Side-chain choices for a minibinder against an archaeal 3-dehydroquinate dehydratase

This site asks a binder to deal with two kinds of chemistry at once. A tryptophan and a methionine offer greasy surface, but they lie among arginines, lysines and glutamates, whose charges are costly to take out of water. The target is 3-dehydroquinate dehydratase from an unclassified member of Candidatus Altiarchaeales, and the binder is a helical miniprotein of 67 residues. All the structures here, and every verdict on whether a change strengthens, weakens or preserves binding, come from computation rather than measurement.

Target sequence: MICVPITEDNVEDAVKTANSIDCDIVEIRLDYLEDASKIDFLAKIKKPKIATCMPKWEGGRFGGGEEERIDILLSAIDFCQYVSIELGTSEKLRGDVVKKAKEKGVKVIVSYHDFKSTPSRDEIIKILKDEETAGADIAKAAFIPESASDVRKIMSVIGDKHIWIPVIVIAMGELGRMSRARSLLMGSYLTFASSGKGKESAPGQMSVQEIRETLKWLKK

Starting binder: GRAELQALIEEVYALIDQAVEKVKNSGDEDANADIDRLNYFILQYFASLDNAEGLRELIRQIKAFLQ

Computed backbone of the complex, before any changes:
């Protein structure tokens, strides 16, 4: 699946943009909204949705407190098919999100981002296993590579026998740019793409069109 | 002109198709280096869609890779 993050600052534009993009699923970045308290706009978005509200300490834009951030996610669960929550969120608050998501039949993505480096392969596996233990239905991890070898190391965890749930594994930055297409062929659950050049929500995103063209080549 | 740019784009696309086939046939040891070269070609293609000189240089590089 190709997912496009929606990073509009108001609900009207978020709905327009989310409904206009030719992709499989949208991620609604609630941390980009000036006012995320009006969550019922999510019902107007036709595609499957990931509700995400990223804190500043993991590279997001949400400027409020953790309890307020989690209350927004809890409200969003009623309108979405997926909710995203950080491994680094407190166990209690993450547990509240996981519990409500399970009650509502909403899939949980537990995520980890390292915007500075790539750890060892064993450490990446441990992060994904910790996410599974924390209640993930899908385990997500994203890292900045320093070399092509780092990109291969990051991608090598896709399909590892120690991880029993689907994974989303991302090599960020320019070095990881092509891996955003290749990871789908390797079995990653989805990839994040921009709607166009200059619309990237994370370092090294390809556009939806670039991913589709790359996949046409690589599947031949 | 625009017709020349389109012709160069189509030639690069066909050469990338050939480069993909070569990489599929690479041995395990050579596969990483060949994959790195193919990744470079694909990224340069996307970066050069409005740059005829860039596309001509990319054509030369891919042909050298395929020889």
């Amino acid at each position: 699946m190709i997912c496009v993050p929606i990073t509009e600052d108001n609900v009207e534009d978020a709905v327009k943009t989310a409904n206009s993009i030719d992709c499989d699923i949208v991620e609604i970045r609630l941390d980009y909204l000036e006012d995320a308290s009006k969550i019922d706009f999510l019902a107007k978005i036709k595609k499957p949705k990931i509700a995400t509200c990223m804190p500043k300490w993991e590279g997001g834009r949400f400027g409020g407190g953790e309890e307020e951030r989690i209350d927004i996610l809890l409200s969003a669960i009623d309108f979405c098919q997926y909710v995203s929550i950080e491994l680094g969120t407190s166990e209690k608050l993450r547990g509240d999100v996981v519990k409500k998501a399970k009650e509502k039949g909403v899939k949980v993505i537990v995520s980890y981002h390292d915007f500075k480096s790539t750890p060892s392969r064993d450490e990446i596996i441990k992060i994904l296993k910790d996410e599974e233990t924390a209640g993930a239905d899908i385990a997500k991890a994203a890292f900045i590579p320093e070399s092509a070898s780092d990109v291969r190391k990051i991608m090598s965890v896709i399909g590892d026998k120690h991880i029993w749930i689907p994974v989303i594994v991302i090599a960020m930055g320019e070095l990881g740019r092509m891996s955003r297409a290749r990871s789908l062929l390797m079995g990653s659950y989805l990839t994040f793409a921009s709607s166009g050049k200059g619309k990237e929500s994370a370092p090294g995103q390809m556009s939806v069109q670039e991913i589709r063209e790359t996949l046409k080549w690589l599947k031949k | 002109g625009r017709a020349e740019l389109q012709a160069l784009i189509e030639e690069v696309y066909a050469l990338i198709d050939q480069a993909v086939e070569k990489v599929k046939n690479s041995g395990d040891e050579d596969a990483n280096a060949d994959i790195d070269r193919l990744n470079y070609f694909i990224l340069q293609y996307f970066a050069s869609l409005d740059n005829a000189e860039g596309l001509r240089e990319l054509i030369r590089q891919i042909k050298a890779f395929l020889q």

At the start, the binder's first helix rests Tyr13, Ile16 and Val20 against target Trp217, to which Asp17 makes a hydrogen bond. From the second helix, Ile42, Tyr45 and Phe46 meet the same tryptophan, while Asn39, Ile42 and Leu43 lie against target Met178. Binder Asn32 and Asp36 engage target Arg152. Each variant is built on, and compared with, the best design up to that point, which I call the current lead.

For binding to the target, Ile35Glu is predicted to be beneficial. The isoleucine, on the binder's second helix, only grazes target Arg182, whereas glutamate lies against it and forms a salt bridge. Giving that positive charge a partner is the likely source of the gain, and this variant becomes the current lead.

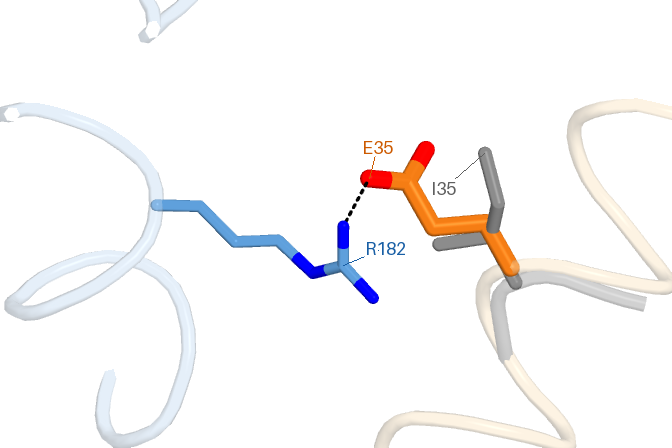
Ile35Glu beside target Arg182, with the old side chain in gray, the new one in orange and the target residue in blue. These views use one predicted model apiece and draw its polar contacts as dashes; the text follows the consensus of the predictions, so the two can differ.

The Tyr13Leu variant's computed affinity sinks below that of the current lead. Either side chain at this first-helix position touches target Trp217, but with leucine the hydrogen bond from binder Asp17 to that ring disappears. Binder Lys24 gains some contact with target Lys220, apparently too little to compensate, so tyrosine stays.

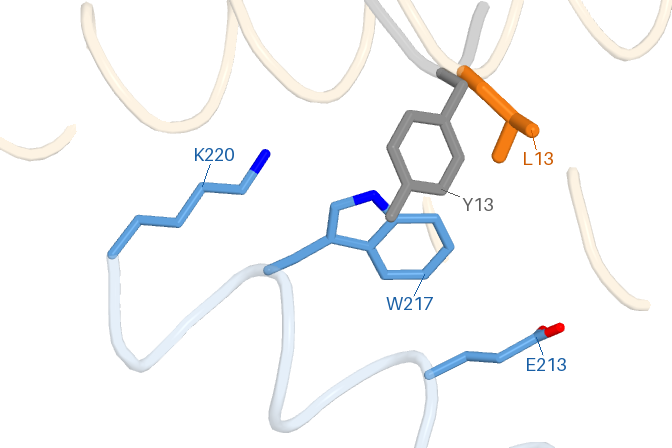
Tyr13Leu with target Glu213, Trp217 and Lys220.

Carrying Leu43His, the binder is expected to interact with the target far more weakly than the current lead does. Leucine sits against target Arg177 and Met178, and with histidine no reliable bound arrangement emerges. A flat, polar ring may be a poor substitute for an aliphatic group beside methionine and the hydrocarbon stem of arginine.

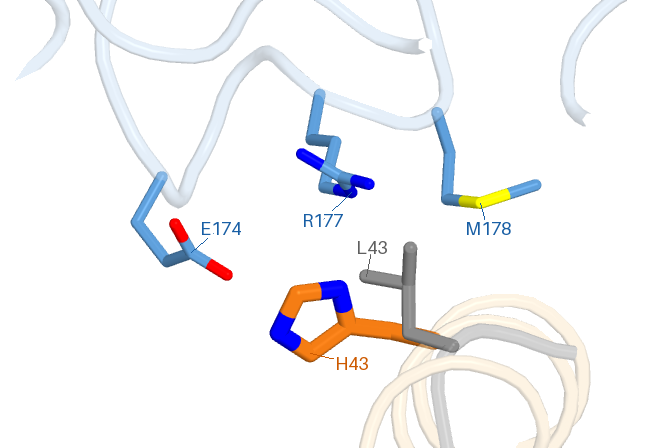
Leu43His with target Glu174, Arg177 and Met178.

Ile42Leu on the binder sends predicted binding sharply down. Ile42 touches both Met178 and Trp217 of the target, and the leucine variant cannot be placed with any certainty. The two side chains are isomers of similar greasiness, so the likely issue is shape: leucine branches one carbon farther from the backbone.

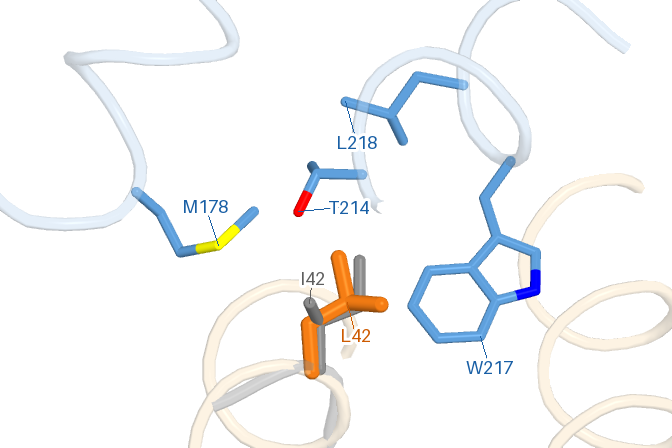
Ile42Leu, superimposed on the earlier design's pose, with target Met178, Thr214, Trp217 and Leu218.

With Leu43Phe, the binder is expected to hold the target much less strongly. No dependable model of the complex shows what replaces leucine's contacts with target Arg177 and Met178. Phenylalanine is thoroughly nonpolar, which suggests that hydrophobicity alone is not enough here and that a rigid ring fits badly.

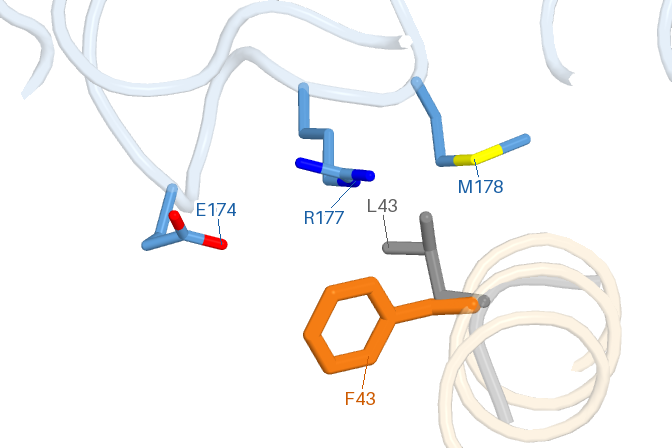
Leu43Phe with target Glu174, Arg177 and Met178.

As far as modelled binding goes, Leu43Lys is severely detrimental. Again the binder has no well-defined placement. Lysine is flexible, but it gives up leucine's branched nonpolar tip and would bring a positive charge close to target Arg177, and either could be the trouble. The current lead keeps Leu43 and Ile42.

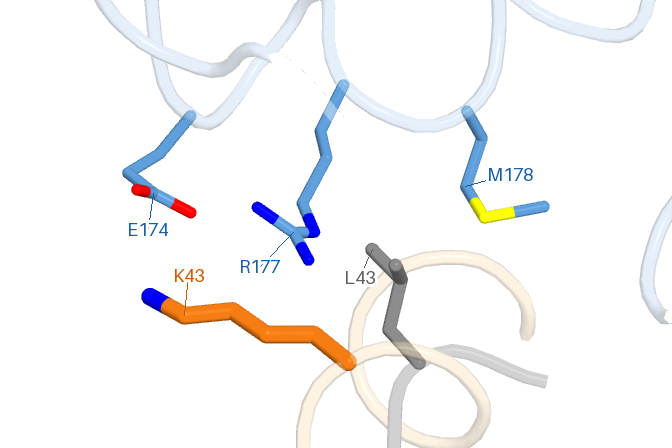
Leu43Lys with target Glu174, Arg177 and Met178.

For binding to the target, Lys24Arg is computed to be beneficial. From the first helix, lysine donates a hydrogen bond to the backbone of Lys220, the last residue of the target sequence. Arginine keeps that bond, also reaches the backbone of target Leu218, and rests against Lys220. Its broad guanidinium group is well suited to the carbonyls exposed at a helix end, which seems to outweigh losing the bond between binder Asp17 and target Trp217. Arg24 is carried forward.

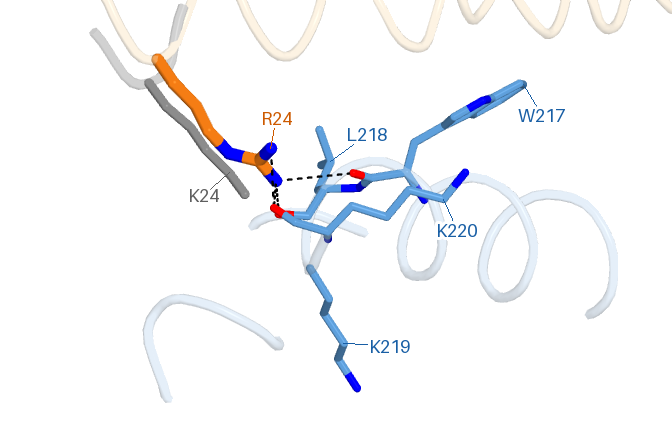
Lys24Arg with target Trp217, Leu218, Lys219 and Lys220.

The Asp17Ala/Phe46His variant's predicted affinity falls far below that of the current lead. In the lead, binder Asp17 now pairs with target Lys220, and Phe46 spreads across target Met206, Glu210, Glu213 and Trp217. Alanine cannot make the salt bridge, and histidine is smaller and more polar than phenylalanine. The variant yields no trustworthy complex, and the loss cannot be assigned to either change alone.

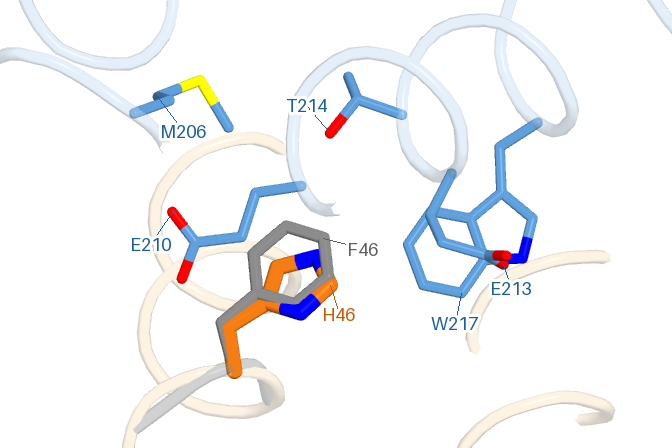
Phe46His, superimposed on the earlier design's pose, with target Met206, Glu210, Glu213, Thr214 and Trp217.

Carrying Ile42Phe, the binder forms a much weaker modelled interaction than the current lead. Where it would sit is left uncertain, but a phenyl ring plausibly overfills the space that isoleucine occupies against target Met178 and Trp217. Isoleucine stays.

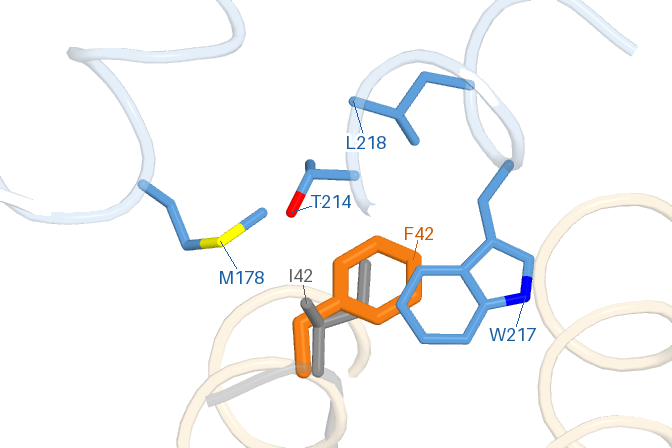
Ile42Phe, superimposed on the earlier design's pose, with target Met178, Thr214, Trp217 and Leu218.

Glu35Tyr takes computed binding a long way down from the current lead. Tyrosine still leans on target Arg182, but the salt bridge is gone. This suggests that the value of binder Glu35 lies mainly in its charge, which contact with a neutral ring does not replace.

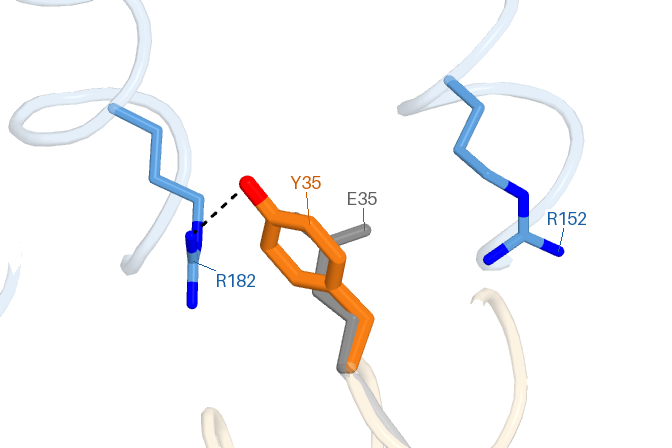
Glu35Tyr with target Arg152 and Arg182.

With Tyr13Lys, the binder is predicted to bind more strongly. Lysine stays against target Trp217, as a long chain of methylenes readily can. Binder Asp17 regains its hydrogen bond to that tryptophan, while Phe46 loses contact with it. The recovered bond may contribute, as may a positive charge near the indole and target Glu213, although no salt bridge appears there. Lys13 joins the current lead.

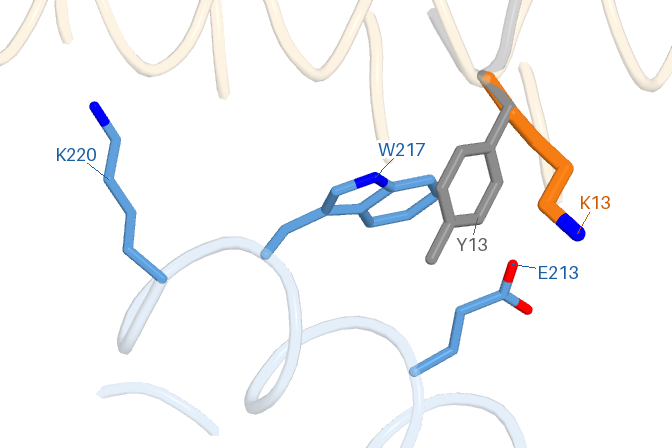
Tyr13Lys with target Glu213, Trp217 and Lys220.

As far as predicted binding goes, Asp17Phe/Ile42Leu is strongly detrimental. Phenylalanine gives up the hydrogen bond to target Trp217 and merely brushes Lys220. Leucine touches target Met178 and Trp217 as isoleucine does, so its contacts reveal no defect. Still, Ile42Leu alone is very costly in an earlier lead and could account for much of this result.

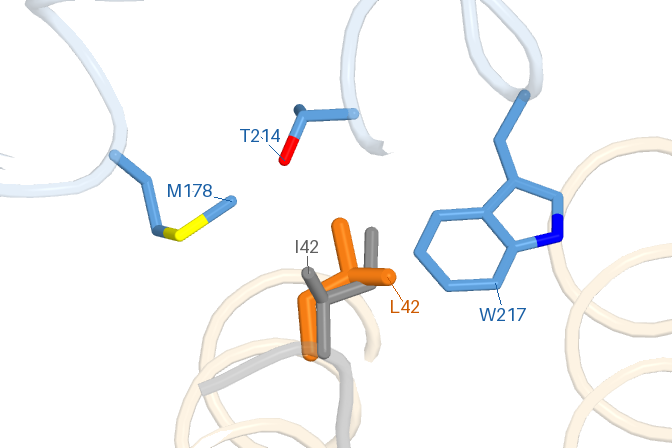
Ile42Leu with target Met178, Thr214 and Trp217.

For binding to the target, Lys13Ser is expected to be detrimental. Serine trades lysine's packing against target Trp217 for a hydrogen bond to it. Meanwhile binder Asp17 loses its own bond to that ring, and Glu35 loses its salt bridge with target Arg182. The new bond apparently does not repay these losses, and lysine is kept.

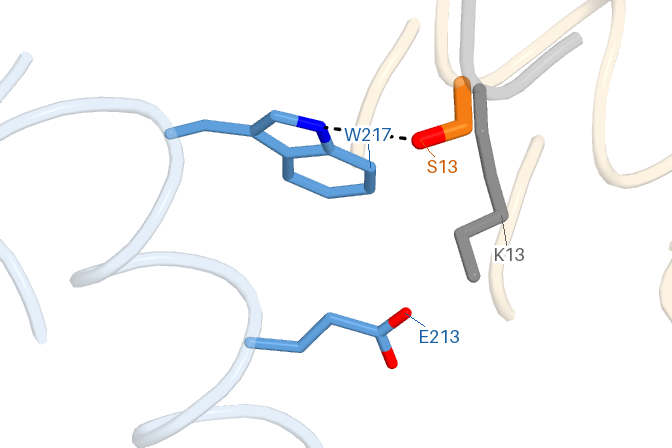
Lys13Ser with target Glu213 and Trp217.

The Asp17Pro/Asn39Asp variant's modelled affinity rises above that of the current lead. On the second helix, aspartate keeps asparagine's contact with target Met178 and turns a hydrogen bond to Arg182 into a salt bridge, with almost no change in size. On the first, proline replaces the hydrogen bond to target Trp217 with nonpolar contact. Binder Phe46 returns to that tryptophan as Lys13 leaves it. The added charge pair is an appealing explanation, especially as proline usually strains a helix, but neither change is tested alone. Both are carried forward.

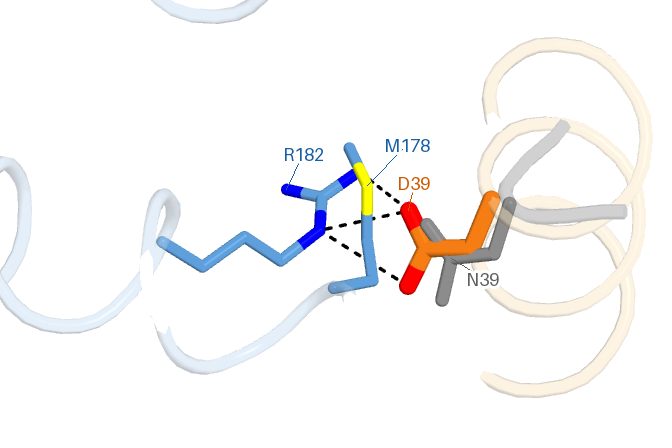
Asn39Asp with target Met178 and Arg182.

Carrying Glu35Trp, the binder forms a weaker predicted interaction than the current lead. The indole lies against target Arg182 but cannot form glutamate's salt bridge. Even with binder Asp39 now pairing with the same arginine, the acid at position 35 appears to earn its place.

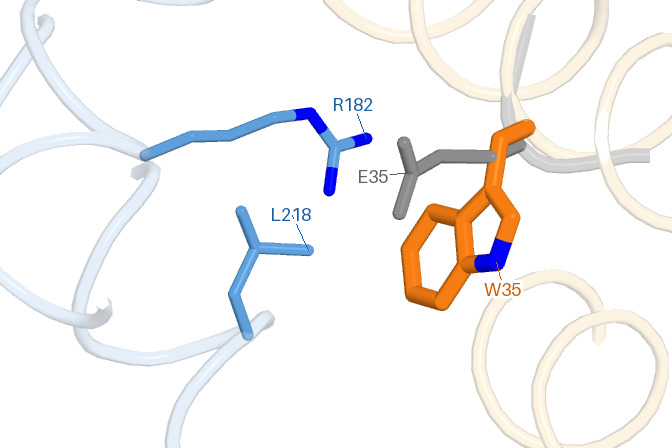
Glu35Trp with target Arg182 and Leu218.

Asp39Tyr moves computed binding down from the current lead. Tyrosine touches both Met178 and Arg182 of the target, but offers the arginine a hydrogen bond in place of a salt bridge, and binder Glu35 no longer lies as closely along it. A bulky neutral group seems to serve less well than a compact charged one, so Asp39 stays.

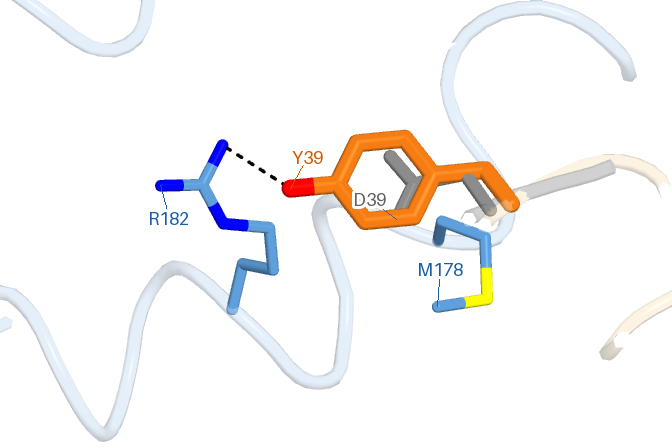
Asp39Tyr with target Met178 and Arg182.

With Arg24Asp, the binder is expected to bind about as strongly as before. In the current lead, arginine bonds to the backbone of target Leu218 and rests on Lys220, whereas aspartate forms a salt bridge with Lys220. Opposite charges thus seem to find comparable ways of holding the same end of the target. With no clear gain, Arg24 is retained.

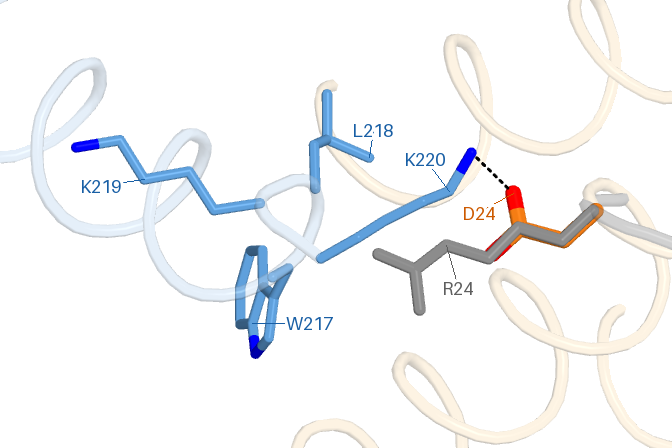
Arg24Asp with target Trp217, Leu218, Lys219 and Lys220.

The best design of the series is therefore Tyr13Lys/Asp17Pro/Lys24Arg/Ile35Glu/Asn39Asp. Its predicted binding is far better than that of the starting binder, and its interface is modelled with confidence.

Final binder: GRAELQALIEEVKALIPQAVEKVRNSGDEDANADEDRLDYFILQYFASLDNAEGLRELIRQIKAFLQ

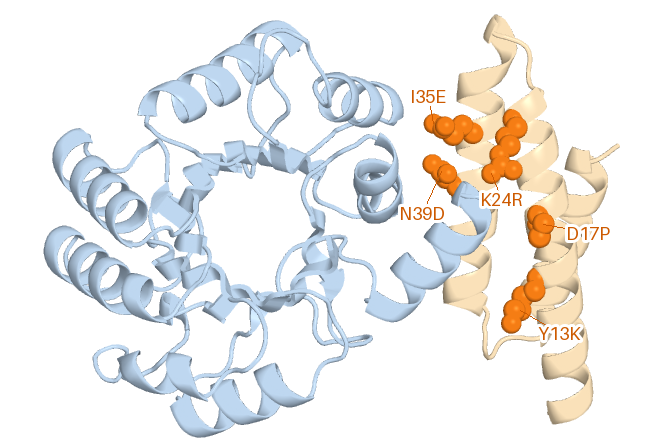
The whole final complex, with the target in pale blue, the binder in pale orange and the side chains that differ from the start as orange spheres.

What the predictions favor against this target is, first, a closely fitted nonpolar core over its Met178 and Trp217, supplied by binder Ile16, Pro17, Ile42, Leu43, Tyr45 and Phe46. Shape appears to matter as much as greasiness. Keep isoleucine at 42, avoiding leucine and phenylalanine, and keep leucine at 43, avoiding histidine, phenylalanine and lysine. The evidence for Pro17 and Phe46 comes only from paired changes, and Ile16 and Tyr45 are never varied.

Beside that core, the predictions favor acids facing the target's arginines. Binder Glu35 and Asp39 both pair with target Arg182, and the aromatic replacements tried at either position lower computed binding despite staying in contact. Binder Asp36 pairs with target Arg152 in the same way, though its contribution is untested.

Along the first helix, lysine is the preferred residue of those tried at position 13, ahead of tyrosine, leucine and serine, though its contacts do not fully explain why. Position 24 accepts either charge, and the predictions favor a polar side chain that engages the end of the target chain, whether an arginine reaching its backbone or an aspartate pairing with its Lys220.